# Reading a nanobody interface on a fatty acid-binding protein, one mutant at a time

Target, a liver-like fatty acid-binding protein from Liolophura japonica (possibly one domain of it): MDKFVGKWEQTATENMENYLKATDVPESDIKKALELLGSGLHETIEISGNDVTITESGNTSSNQQVKKGTLGQEVDFTYHSGQTCKLLFSLEGGDLVETTKGKHTTRVVRKVDGNTMTHLLTAGNVTATRTFKKP

Starting binder, a nanobody of 119 residues: QVQLQESGGGLVQAGGSLRLSCAASGTLSSYFVTGWYRQAPGKQREWVAGISGDGSTYYADFVKGRFTISRDNAKNTVFLQMNSLKPEDTAVYYCNRSLMLFPSVGDPWGKGTQVTVSS

Predicted complex (target, then binder):
Amino acid sequence: MDKFVGKWEQTATENMENYLKATDVPESDIKKALELLGSGLHETIEISGNDVTITESGNTSSNQQVKKGTLGQEVDFTYHSGQTCKLLFSLEGGDLVETTKGKHTTRVVRKVDGNTMTHLLTAGNVTATRTFKKP
Amino acid sequence: QVQLQESGGGLVQAGGSLRLSCAASGTLSSYFVTGWYRQAPGKQREWVAGISGDGSTYYADFVKGRFTISRDNAKNTVFLQMNSLKPEDTAVYYCNRSLMLFPSVGDPWGKGTQVTVSS
Repeated sequence: MDKFVGKWEQTATENMENYLKATDVPESDIKKALELLGSGLHETIEISGNDVTITESGNTSSNQQVKKGTLGQEVDFTYHSGQTCKLLFSLEGGDLVETTKGKHTTRVVRKVDGNTMTHLLTAGNVTATRTFKKP
Repeated sequence: QVQLQESGGGLVQAGGSLRLSCAASGTLSSYFVTGWYRQAPGKQREWVAGISGDGSTYYADFVKGRFTISRDNAKNTVFLQMNSLKPEDTAVYYCNRSLMLFPSVGDPWGKGTQVTVSS
């Protein structure tokens, strides 16, 4: 659990275009969405016992998204944008797994190796990667 | 690149109405969520209402049916109709777009439009 704690800065993405298509982003929006997801994003992970808080922030919007949950407990969650979903944090093989069920079901697996964190994002049969480093 | 500009603010007496506009410089994408936010002096910016690409609307609890968000795609404009205004609604109002699945990721904030509600 402690390996996830800290501030993480996104440094790379892989296969995000196909992930966006798999989550029904219209073709006309793909280029803009990729630009916004390309760099300057960071997240802070805090863990206290089984309580997980993840704060994701962008450089250009100053919006923050705070997600809070207790491991193994599915909760009703409202995004900063007003959208709602069911949110679940869990541990699977030492990885921190975030499952959301709303308009789409998505799964994010966080893996840490030293000062590198990888997000594996899955929608249907498509997997994409976001790579983060400690500053 | 699409830019968003807020307008329609002003001074109004309690119980009054205002209609805010969020005009885009280009075509509004249907896959972004466009939201209204507000920031009163000394407070953090807070979400007020949102409209998603499929037309679904969302409201903060404090709105209590007093505000209505809508979109006119032909004019590339999102509106916030504000009725039954109270002094506590006094704030600078901002519009912003974020990605539907990555809500912290969106366009830069604009200058906003001041709403002042007098008692």

Fatty acid-binding proteins are small carriers of lipids inside cells. Both chains are numbered sequentially from their first residue, so the nanobody numbers follow no antibody scheme.

Every structure and every verdict here is computed, not measured; no experiment stands behind them, and whether any of these designs really binds is unknown.

What does the site offer? One part is greasy: in the starting model, the binder's Phe102 sits among the target's Met16, Tyr19, Leu37 and Leu121, while its Leu99 and Val105 lie against neighboring helix leucines. Another part is polar: the target's Asn63, His80, Ser81 and Gln83 face the binder's loops and its framework residue Trp47. Charges dot the edges, where the binder's Asp54 pairs with the target's Lys103 and its Asp107 with the target's Lys32. The starting binder is the first working design, and each mutant is compared with whichever design holds that place at the time.

## Leu101Gly

Problem: Leu101 lies in CDR3, the longest contact loop. What happens when its side chain is removed by the mutation Leu101Gly?

Solution: Predicted binding is reduced, and the working design stays as it was. Leu101 rests against the target's Thr23, and Gly101 has no lasting contact. The binder's Leu99 also loses its touch on the target's Leu36. The likely reason is the loss of greasy surface, since glycine has no side chain to offer.

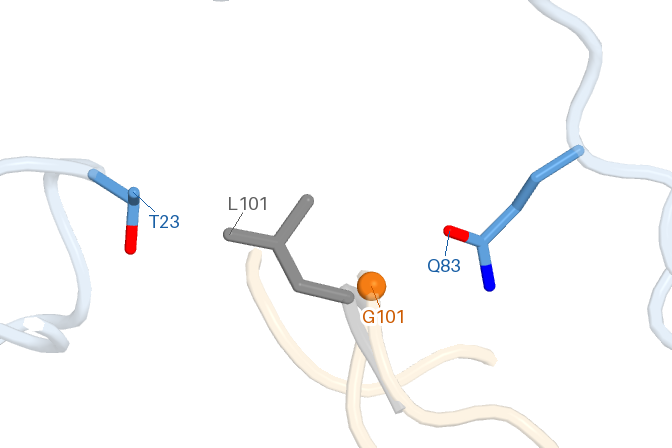
Close-up of Leu101Gly, with the old side chain gray, the new one orange and the target's residues, including Thr23 and Gln83, blue. Each close-up shows one of several predicted models, with close polar atoms joined by dashes; some don't hold up in repeat predictions, and the text doesn't count them.

## Tyr31Phe

Problem: Tyr31 is in CDR1. Does it need its hydroxyl group, or will Tyr31Phe do as well?

Solution: Predicted binding is essentially unchanged, so the mutation is not carried forward. Tyr31 lies against the target's Val25 and Asp29; Phe31 keeps both and also reaches the target's Leu20 and Ala33. The aromatic ring, which both residues share, probably does most of the work here.

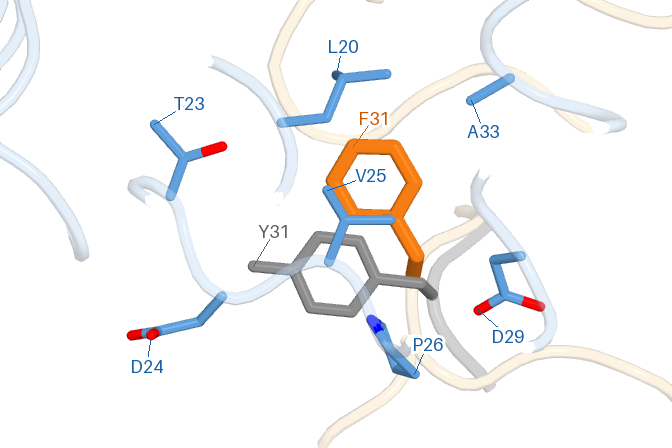
Close-up of Tyr31Phe beside the target's Leu20, Val25, Asp29 and Ala33.

## Pro103Phe

Problem: Pro103, near the middle of CDR3, is compact and stiff. Can a large aromatic ring take its place, as in Pro103Phe?

Solution: The mutation is strongly disfavored by the calculation, and the working design stands. Pro103 rests against the target's Tyr79, but the model cannot place Phe103 reliably, so its contacts can't be read. Perhaps the much bulkier side chain does not fit the space proline fills.

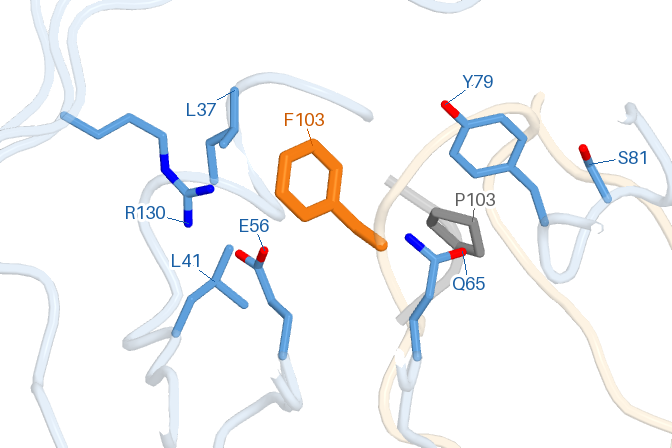
Close-up of Pro103Phe near the target's Leu37, Gln65, Tyr79 and Arg130.

## Leu28Ile/Asn96Thr/Met100Glu

Problem: This mutant changes one CDR1 residue, Leu28, and two in CDR3, Asn96 and Met100. Is the trio an improvement?

Solution: It is predicted to improve binding and becomes the working design. Ile28 just grazes the target's Leu36, where Leu28 had no lasting contact. Asn96 gives up a hydrogen bond to the target's Asn63. At position 100, a backbone hydrogen bond to the target's Gln83 gives way to contact between Glu100 and the target's Tyr79. The whole binder also shifts, and its Tyr37 and Trp47 now hydrogen-bond to the target's His80. That polar gain may help, but the three mutations cannot be credited separately.

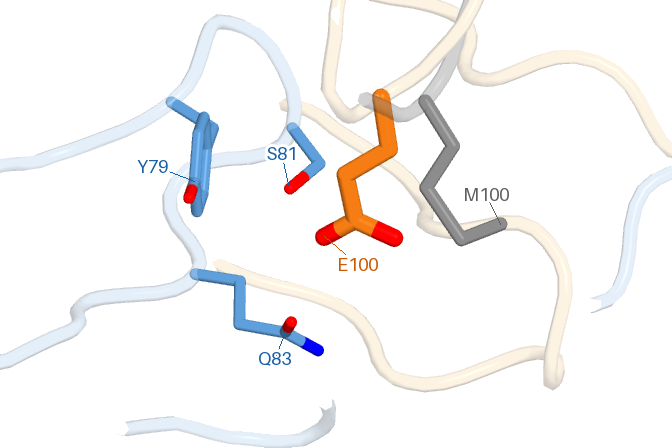
Close-up of Met100Glu beside the target's Tyr79, Ser81 and Gln83.

## Ser98Arg/Leu101Gly/Asp107Leu

Problem: Three CDR3 positions change together, and Leu101Gly returns in new company. Does the setting matter?

Solution: Apparently so, for predicted binding is improved and this mutant becomes the working design. Ser98 only grazes the target's His80, whereas Arg98 lies against His80 and Asn63 and hydrogen-bonds to Asn63. Gly101 again leaves the target's Thr23. Leu107 keeps the hydrogen bond that Asp107's backbone makes to the target's Asn63. Arginine's long, polar side chain plausibly suits this polar patch, though no mutant isolates it.

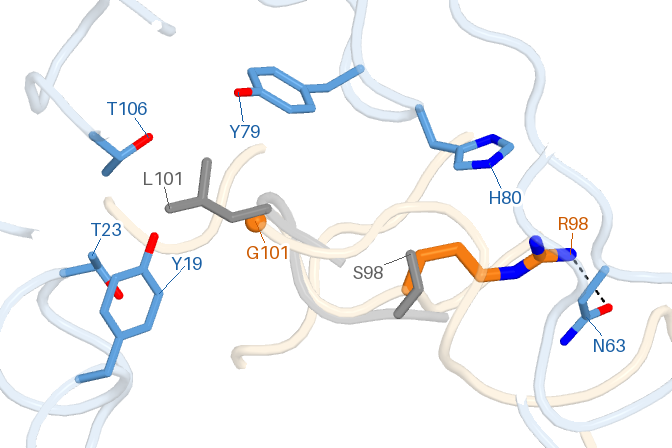
Close-up of Leu101Gly and Ser98Arg, with the target's Thr23, Asn63, Tyr79 and His80.

## Val33Thr/Gly35Tyr/Ile51Ser

Problem: Val33 and Gly35 belong to CDR1 and Ile51 to CDR2. What if the first and last turn polar and the glycine becomes a tyrosine?

Solution: The trio is predicted to impair binding badly, so the working design is kept. Thr33 holds the target's Ser81 but loses His80. Tyr35 gains contact with both, and Ser51 grazes Ser81 just as Ile51 did. Elsewhere, the binder's Arg98 and Pro103 lose their contacts with His80. Tyrosine is far larger than glycine and may push its neighbors aside, but the mutations are not separated.

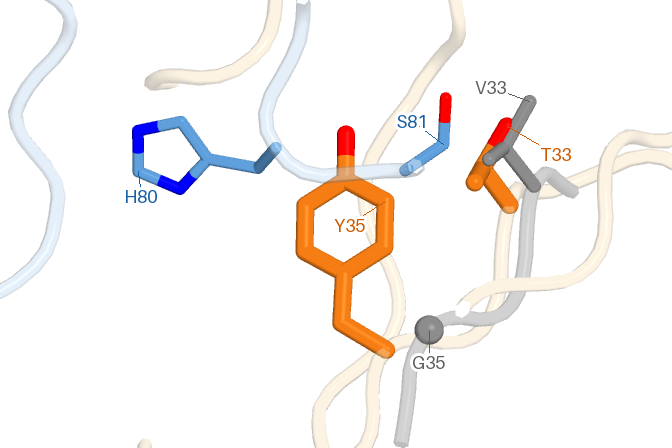
Close-up of Val33Thr and Gly35Tyr against the target's His80 and Ser81.

## Gly106Pro

Problem: Gly106 sits late in CDR3 and has no side chain. Will the loop accept proline there?

Solution: It is strongly disfavored by the calculation, and nothing is carried forward. Gly106 makes backbone hydrogen bonds to the target's Asn59 and Asn63, while Pro106 merely brushes Asn63. The binder's Phe102 also loses the target's Met16, and Leu99 loses Leu37. Proline is bulkier and stiffer than glycine, which probably disturbs the loop.

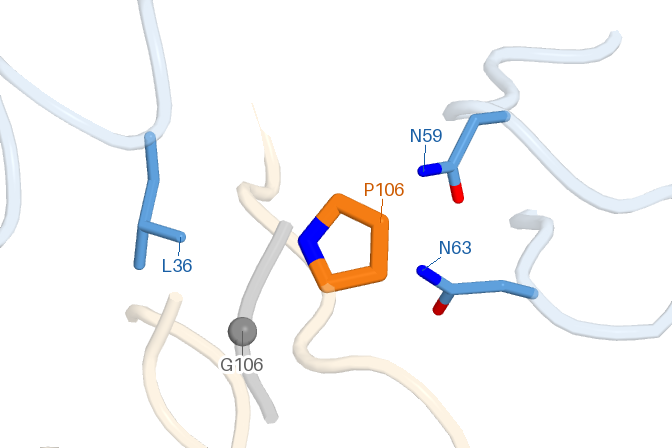
Close-up of Gly106Pro by the target's Leu36, Asn59 and Asn63.

## Phe32Thr/Gly35Asp/Tyr58Arg

Problem: Phe32 and Gly35 are in CDR1, Tyr58 in CDR2. Can two aromatic residues be traded for polar or charged ones while the glycine becomes an acid?

Solution: Predicted binding is sharply reduced, and the working design remains. Phe32 lies against the target's Asp29, Ala33 and Leu36, and Tyr58 against Ser81, Gly82 and Gln83. None of the three new residues is placed reliably, so no new contacts can be read. Losing two aromatic surfaces at once is a reasonable suspect, with the share of each unknown.

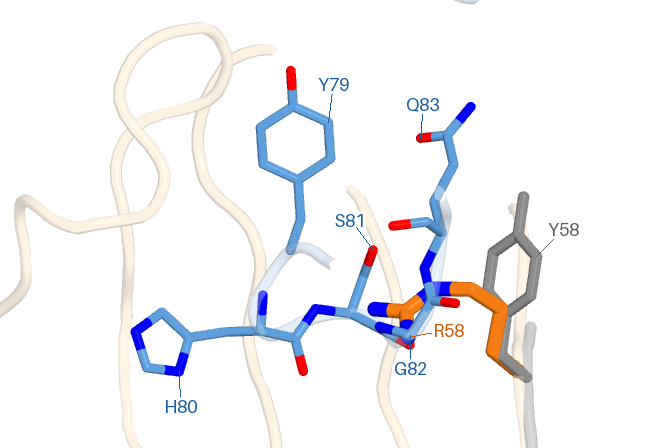
Close-up of Tyr58Arg, the mutant laid onto the earlier design's pose, near the target's Tyr79, His80, Ser81, Gly82 and Gln83.

## Ser56Thr

Problem: Ser56 is in CDR2. Does adding one methyl group through Ser56Thr alter anything?

Solution: Predicted binding is about the same, so the working design stays. Neither Ser56 nor Thr56 has a lasting contact with the target. A small change away from the interface would be expected to count for little.

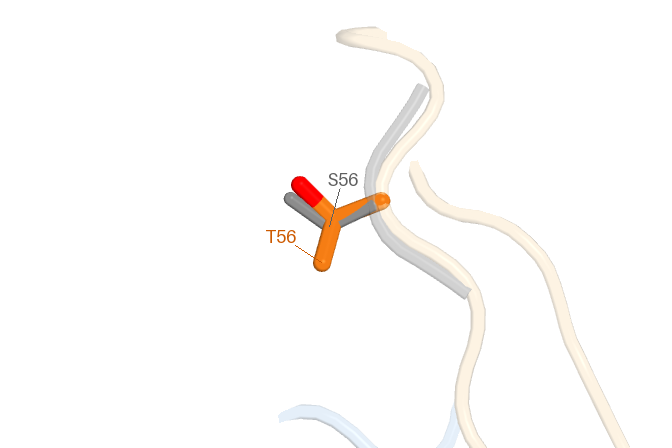
Close-up of Ser56Thr, where no target residue is close enough to be drawn.

## Thr96Arg/Ser104Thr/Leu107Glu

Problem: All three mutations fall in CDR3, and two of them introduce charge. How does the loop respond?

Solution: Badly, by a wide margin: the mutant is strongly disfavored, and the working design holds. Thr96 rests on the target's His80, but Arg96 hydrogen-bonds to Asn63 instead. Thr104 keeps the target's Glu56 and Gln65 and adds Gln64. Glu107 loses the backbone hydrogen bond to Asn63 and only grazes Lys32 and Leu36. The binder's Asp54 also drops its salt bridge with the target's Lys103. The added charges may upset the loop, but the contacts do not show which mutation costs most.

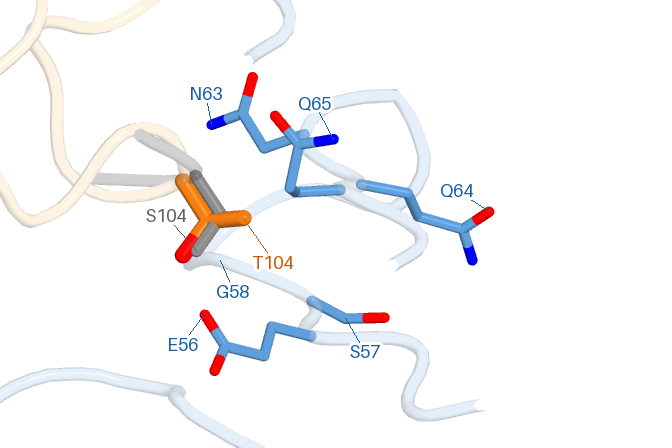
Close-up of Ser104Thr with the target's Glu56, Ser57, Gln64 and Gln65.

## Ser29Gln/Phe32Leu/Leu107Arg

Problem: Ser29 and Phe32 sit in CDR1 and Leu107 in CDR3. Is leucine greasy enough to stand in for phenylalanine when the other two change as well?

Solution: Not in this company: the mutant is predicted to impair binding severely and is dropped. Ser29 loses its hydrogen bond to the target's Asp29, which Gln29 only grazes. Leu32 keeps a faint touch on Leu36 but loses Asp29 and Ala33. Arg107 gives up the backbone hydrogen bond to Asn63. Leucine is smaller than phenylalanine and not aromatic, which may explain part of the loss.

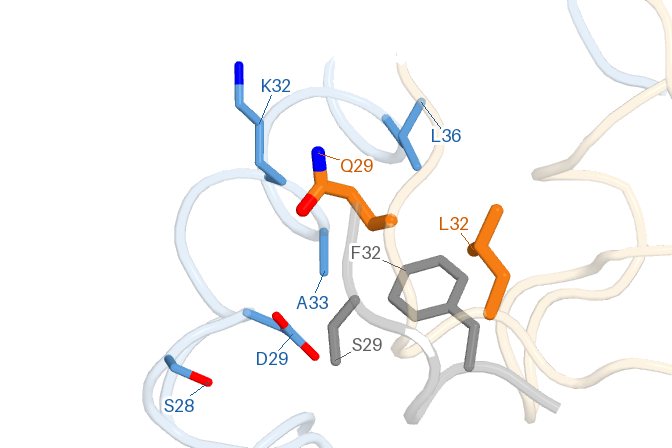
Close-up of Phe32Leu and Ser29Gln facing the target's Asp29, Lys32, Ala33 and Leu36.

## Ser29Trp/Phe102Asp/Gly106Ile

Problem: Ser29 of CDR1 becomes large and aromatic, while in CDR3 Phe102 turns acidic and Gly106 gains a greasy side chain. What becomes of the interface?

Solution: Predicted binding is greatly reduced, and the working design is retained. Phe102 sits among the target's Met16, Tyr19, Leu20, Leu37, Leu121 and Arg130. The binder moves, and Asp102 instead forms a salt bridge with the target's Lys67 while lying close to the like-charged Glu98. Trp29 loses the hydrogen bond to the target's Asp29, and Ile106 loses the backbone bonds to Asn59 and Asn63. A charged residue is a poor match for a greasy pocket, though the blame may be shared.

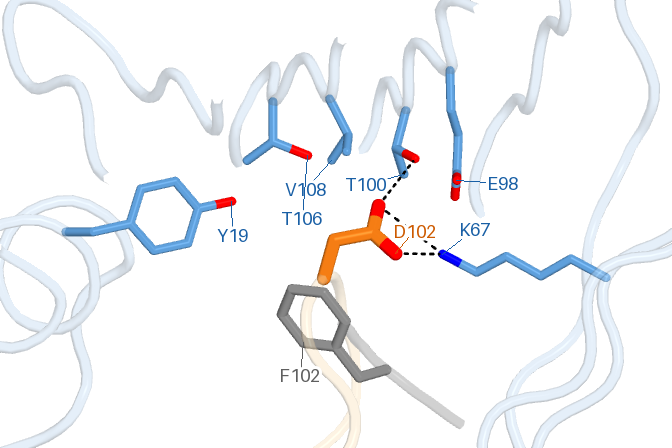
Close-up of Phe102Asp, the old binder laid onto the new pose, with the target's Tyr19, Lys67, Glu98 and Thr100.

## Ile28Leu/Arg98Glu/Leu107Gly

Problem: Ile28 is in CDR1; Arg98 and Leu107 are in CDR3. Can position 98 reverse its charge while the other two change more gently?

Solution: The calculation strongly disfavors it, so the working design is unchanged. Leu28 grazes the target's Leu36 instead of resting on Lys32. Glu98 loses Asn63, yet hydrogen-bonds to the target's Gln65 and to the backbone of His80. Gly107 keeps its backbone bond to Asn63. The binder's Pro103 loses Phe77 and His80. With new bonds offsetting some losses, the contacts do not fully explain so large a drop.

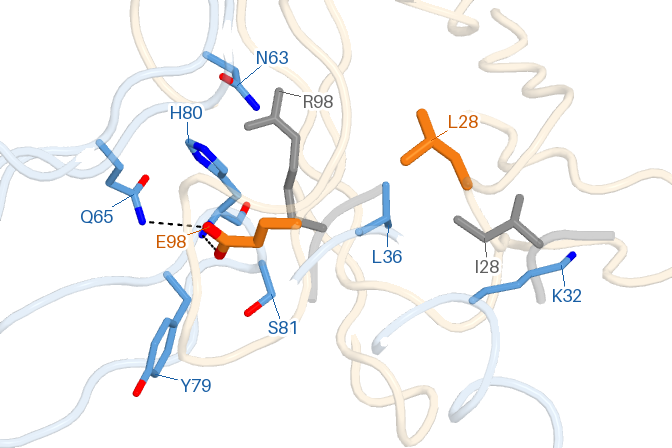
Close-up of Arg98Glu and Ile28Leu among the target's Lys32, Leu36, Asn63, Gln65 and His80.

## Ser52Gly

Problem: Ser52 belongs to CDR2. Is its small side chain needed, or is Ser52Gly harmless?

Solution: Predicted binding is unchanged, near enough, and the mutation is not adopted. Ser52 only grazes the target's Ser81 and Gln83, and Gly52 still grazes Ser81. So slight a contact probably contributes little.

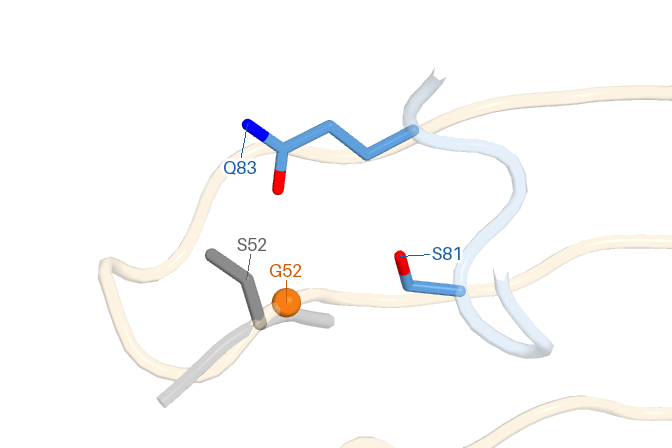
Close-up of Ser52Gly near the target's Ser81 and Gln83.

## Pro103Phe, in the new setting

Problem: The loop around Pro103 has changed since this mutation was first tried. Is phenylalanine welcome now?

Solution: No, it is again predicted to impair binding by a large margin, and proline stays. Pro103 now touches the target's Gln65 and Phe77, and its backbone hydrogen-bonds to His80. Phe103 touches Gln65 and His80 but loses Phe77 and that bond. As before, sheer bulk is the likeliest objection.

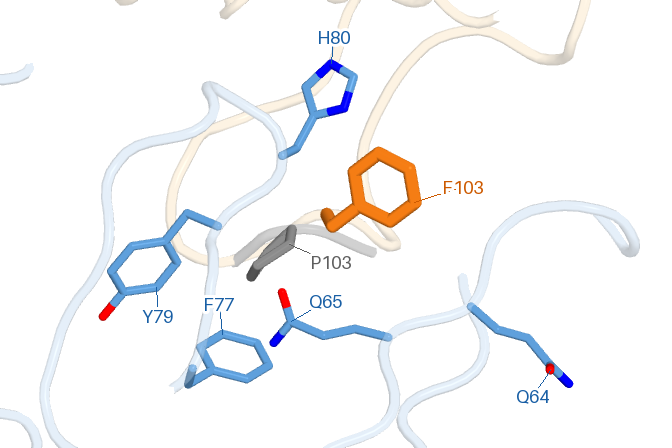
Close-up of Pro103Phe with the target's Gln65, Phe77, Tyr79 and His80.

## Val33Glu

Problem: Val33, in CDR1, is greasy but faces the target's polar side. What does an acid do there?

Solution: Val33Glu is favored by the calculation and enters the working design. Glu33 keeps Val33's contacts with the target's His80 and Ser81 and adds a hydrogen bond to Ser81. The binder's Glu100 also gains a salt bridge with the target's Lys103, while Gly106 loses its bond to Asn59. A polar side chain plausibly suits these polar neighbors better than valine.

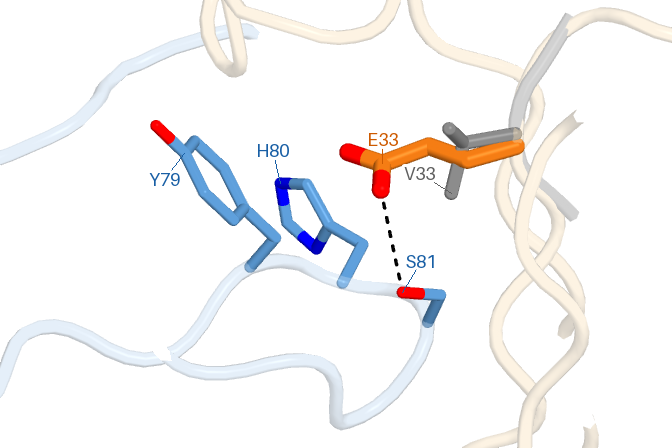
Close-up of Val33Glu beside the target's Tyr79, His80 and Ser81.

## Asp54Gly

Problem: Asp54 of CDR2 forms a salt bridge with the target's Lys103. How much is lost when Asp54Gly removes it?

Solution: Surprisingly little: predicted binding is about the same, and the working design keeps its aspartate. Gly54 has no lasting contact. Perhaps the binder's Glu100, which also pairs with Lys103 in the working design, covers for the missing charge.

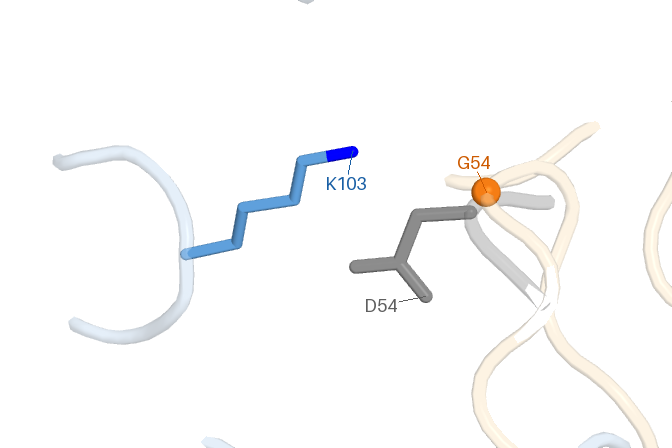
Close-up of Asp54Gly by the target's Lys103.

## Ile28Tyr/Glu33Asn/Pro108Thr

Problem: Ile28 and Glu33 are in CDR1, and Pro108 closes CDR3. Can position 33 stay polar without its charge while the other two change?

Solution: This mutant is strongly disfavored, and the working design stands. Tyr28 loses the target's Lys32 and finds no lasting contact. Asn33 keeps Ser81 but loses both the hydrogen bond to it and the contact with His80. Thr108 trades faint touches near Asn63 for one on Asp29. The binder shifts, and its Ser29 drops its hydrogen bond to Asp29. Asparagine's smaller, uncharged side chain may be part of the reason, but the three mutations are not separated.

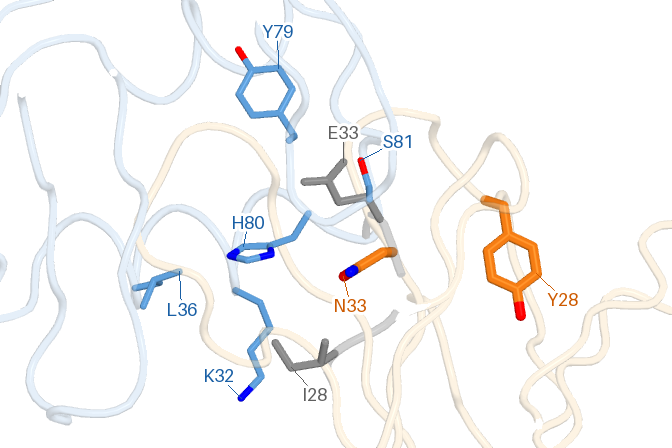
Close-up of Glu33Asn and Ile28Tyr with the target's Lys32, Leu36, His80 and Ser81.

## The best design

The overall best is the working design that gained Val33Glu. It differs from the start by Leu28Ile/Val33Glu/Asn96Thr/Ser98Arg/Met100Glu/Leu101Gly/Asp107Leu, and its predicted interface is far better than the starting one.

Best binder: QVQLQESGGGLVQAGGSLRLSCAASGTISSYFETGWYRQAPGKQREWVAGISGDGSTYYADFVKGRFTISRDNAKNTVFLQMNSLKPEDTAVYYCTRRLEGFPSVGLPWGKGTQVTVSS

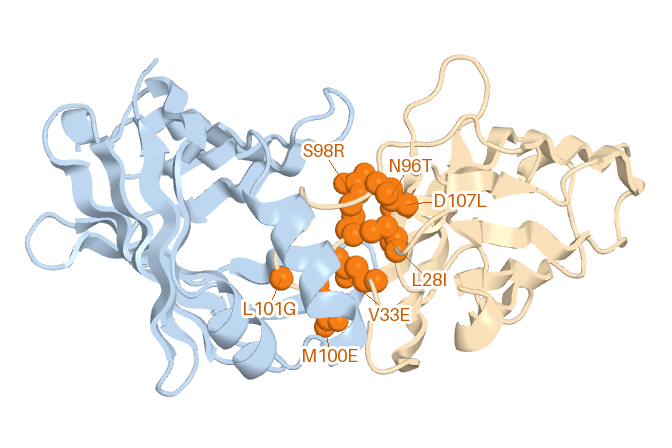
The whole final complex, with the target pale blue, the binder pale orange and the side chains that differ from the start shown as orange spheres.

## What this target wants from a binder

The predictions favor a greasy, aromatic anchor at Phe102, set among the target's Met16, Tyr19, Leu37 and Leu121, with Leu99 and Val105 beside it. Phe32 appears to want its aromatic ring too. The evidence for both phenylalanines comes only from mutants with several changes, and Leu99 and Val105 were never varied.

Around the target's His80 and Ser81, the predictions favor glutamate at position 33, the one choice there supported by a single mutation. Arginine at 98 suits the neighboring Asn63 and His80, though it arrived in a group. Glu100 also arrived in a group, and now pairs with the target's Lys103.

The shape of CDR3 matters as much. Keep Pro103 compact, since phenylalanine fails there twice, and keep Gly106, since proline alone is costly. Position 101 depends on its setting: glycine hurts alone but sits in a winning group. At 107, leucine belongs to that same group, while glutamate, arginine and glycine appear only in losing ones.

Some places look forgiving: Tyr31Phe, Ser52Gly, Ser56Thr and Asp54Gly each leave predicted binding about where it was. What the predictions advise against is bulk at 103 or proline at 106 and, more tentatively, charge in the greasy pocket at 102 or any side chain at Gly35.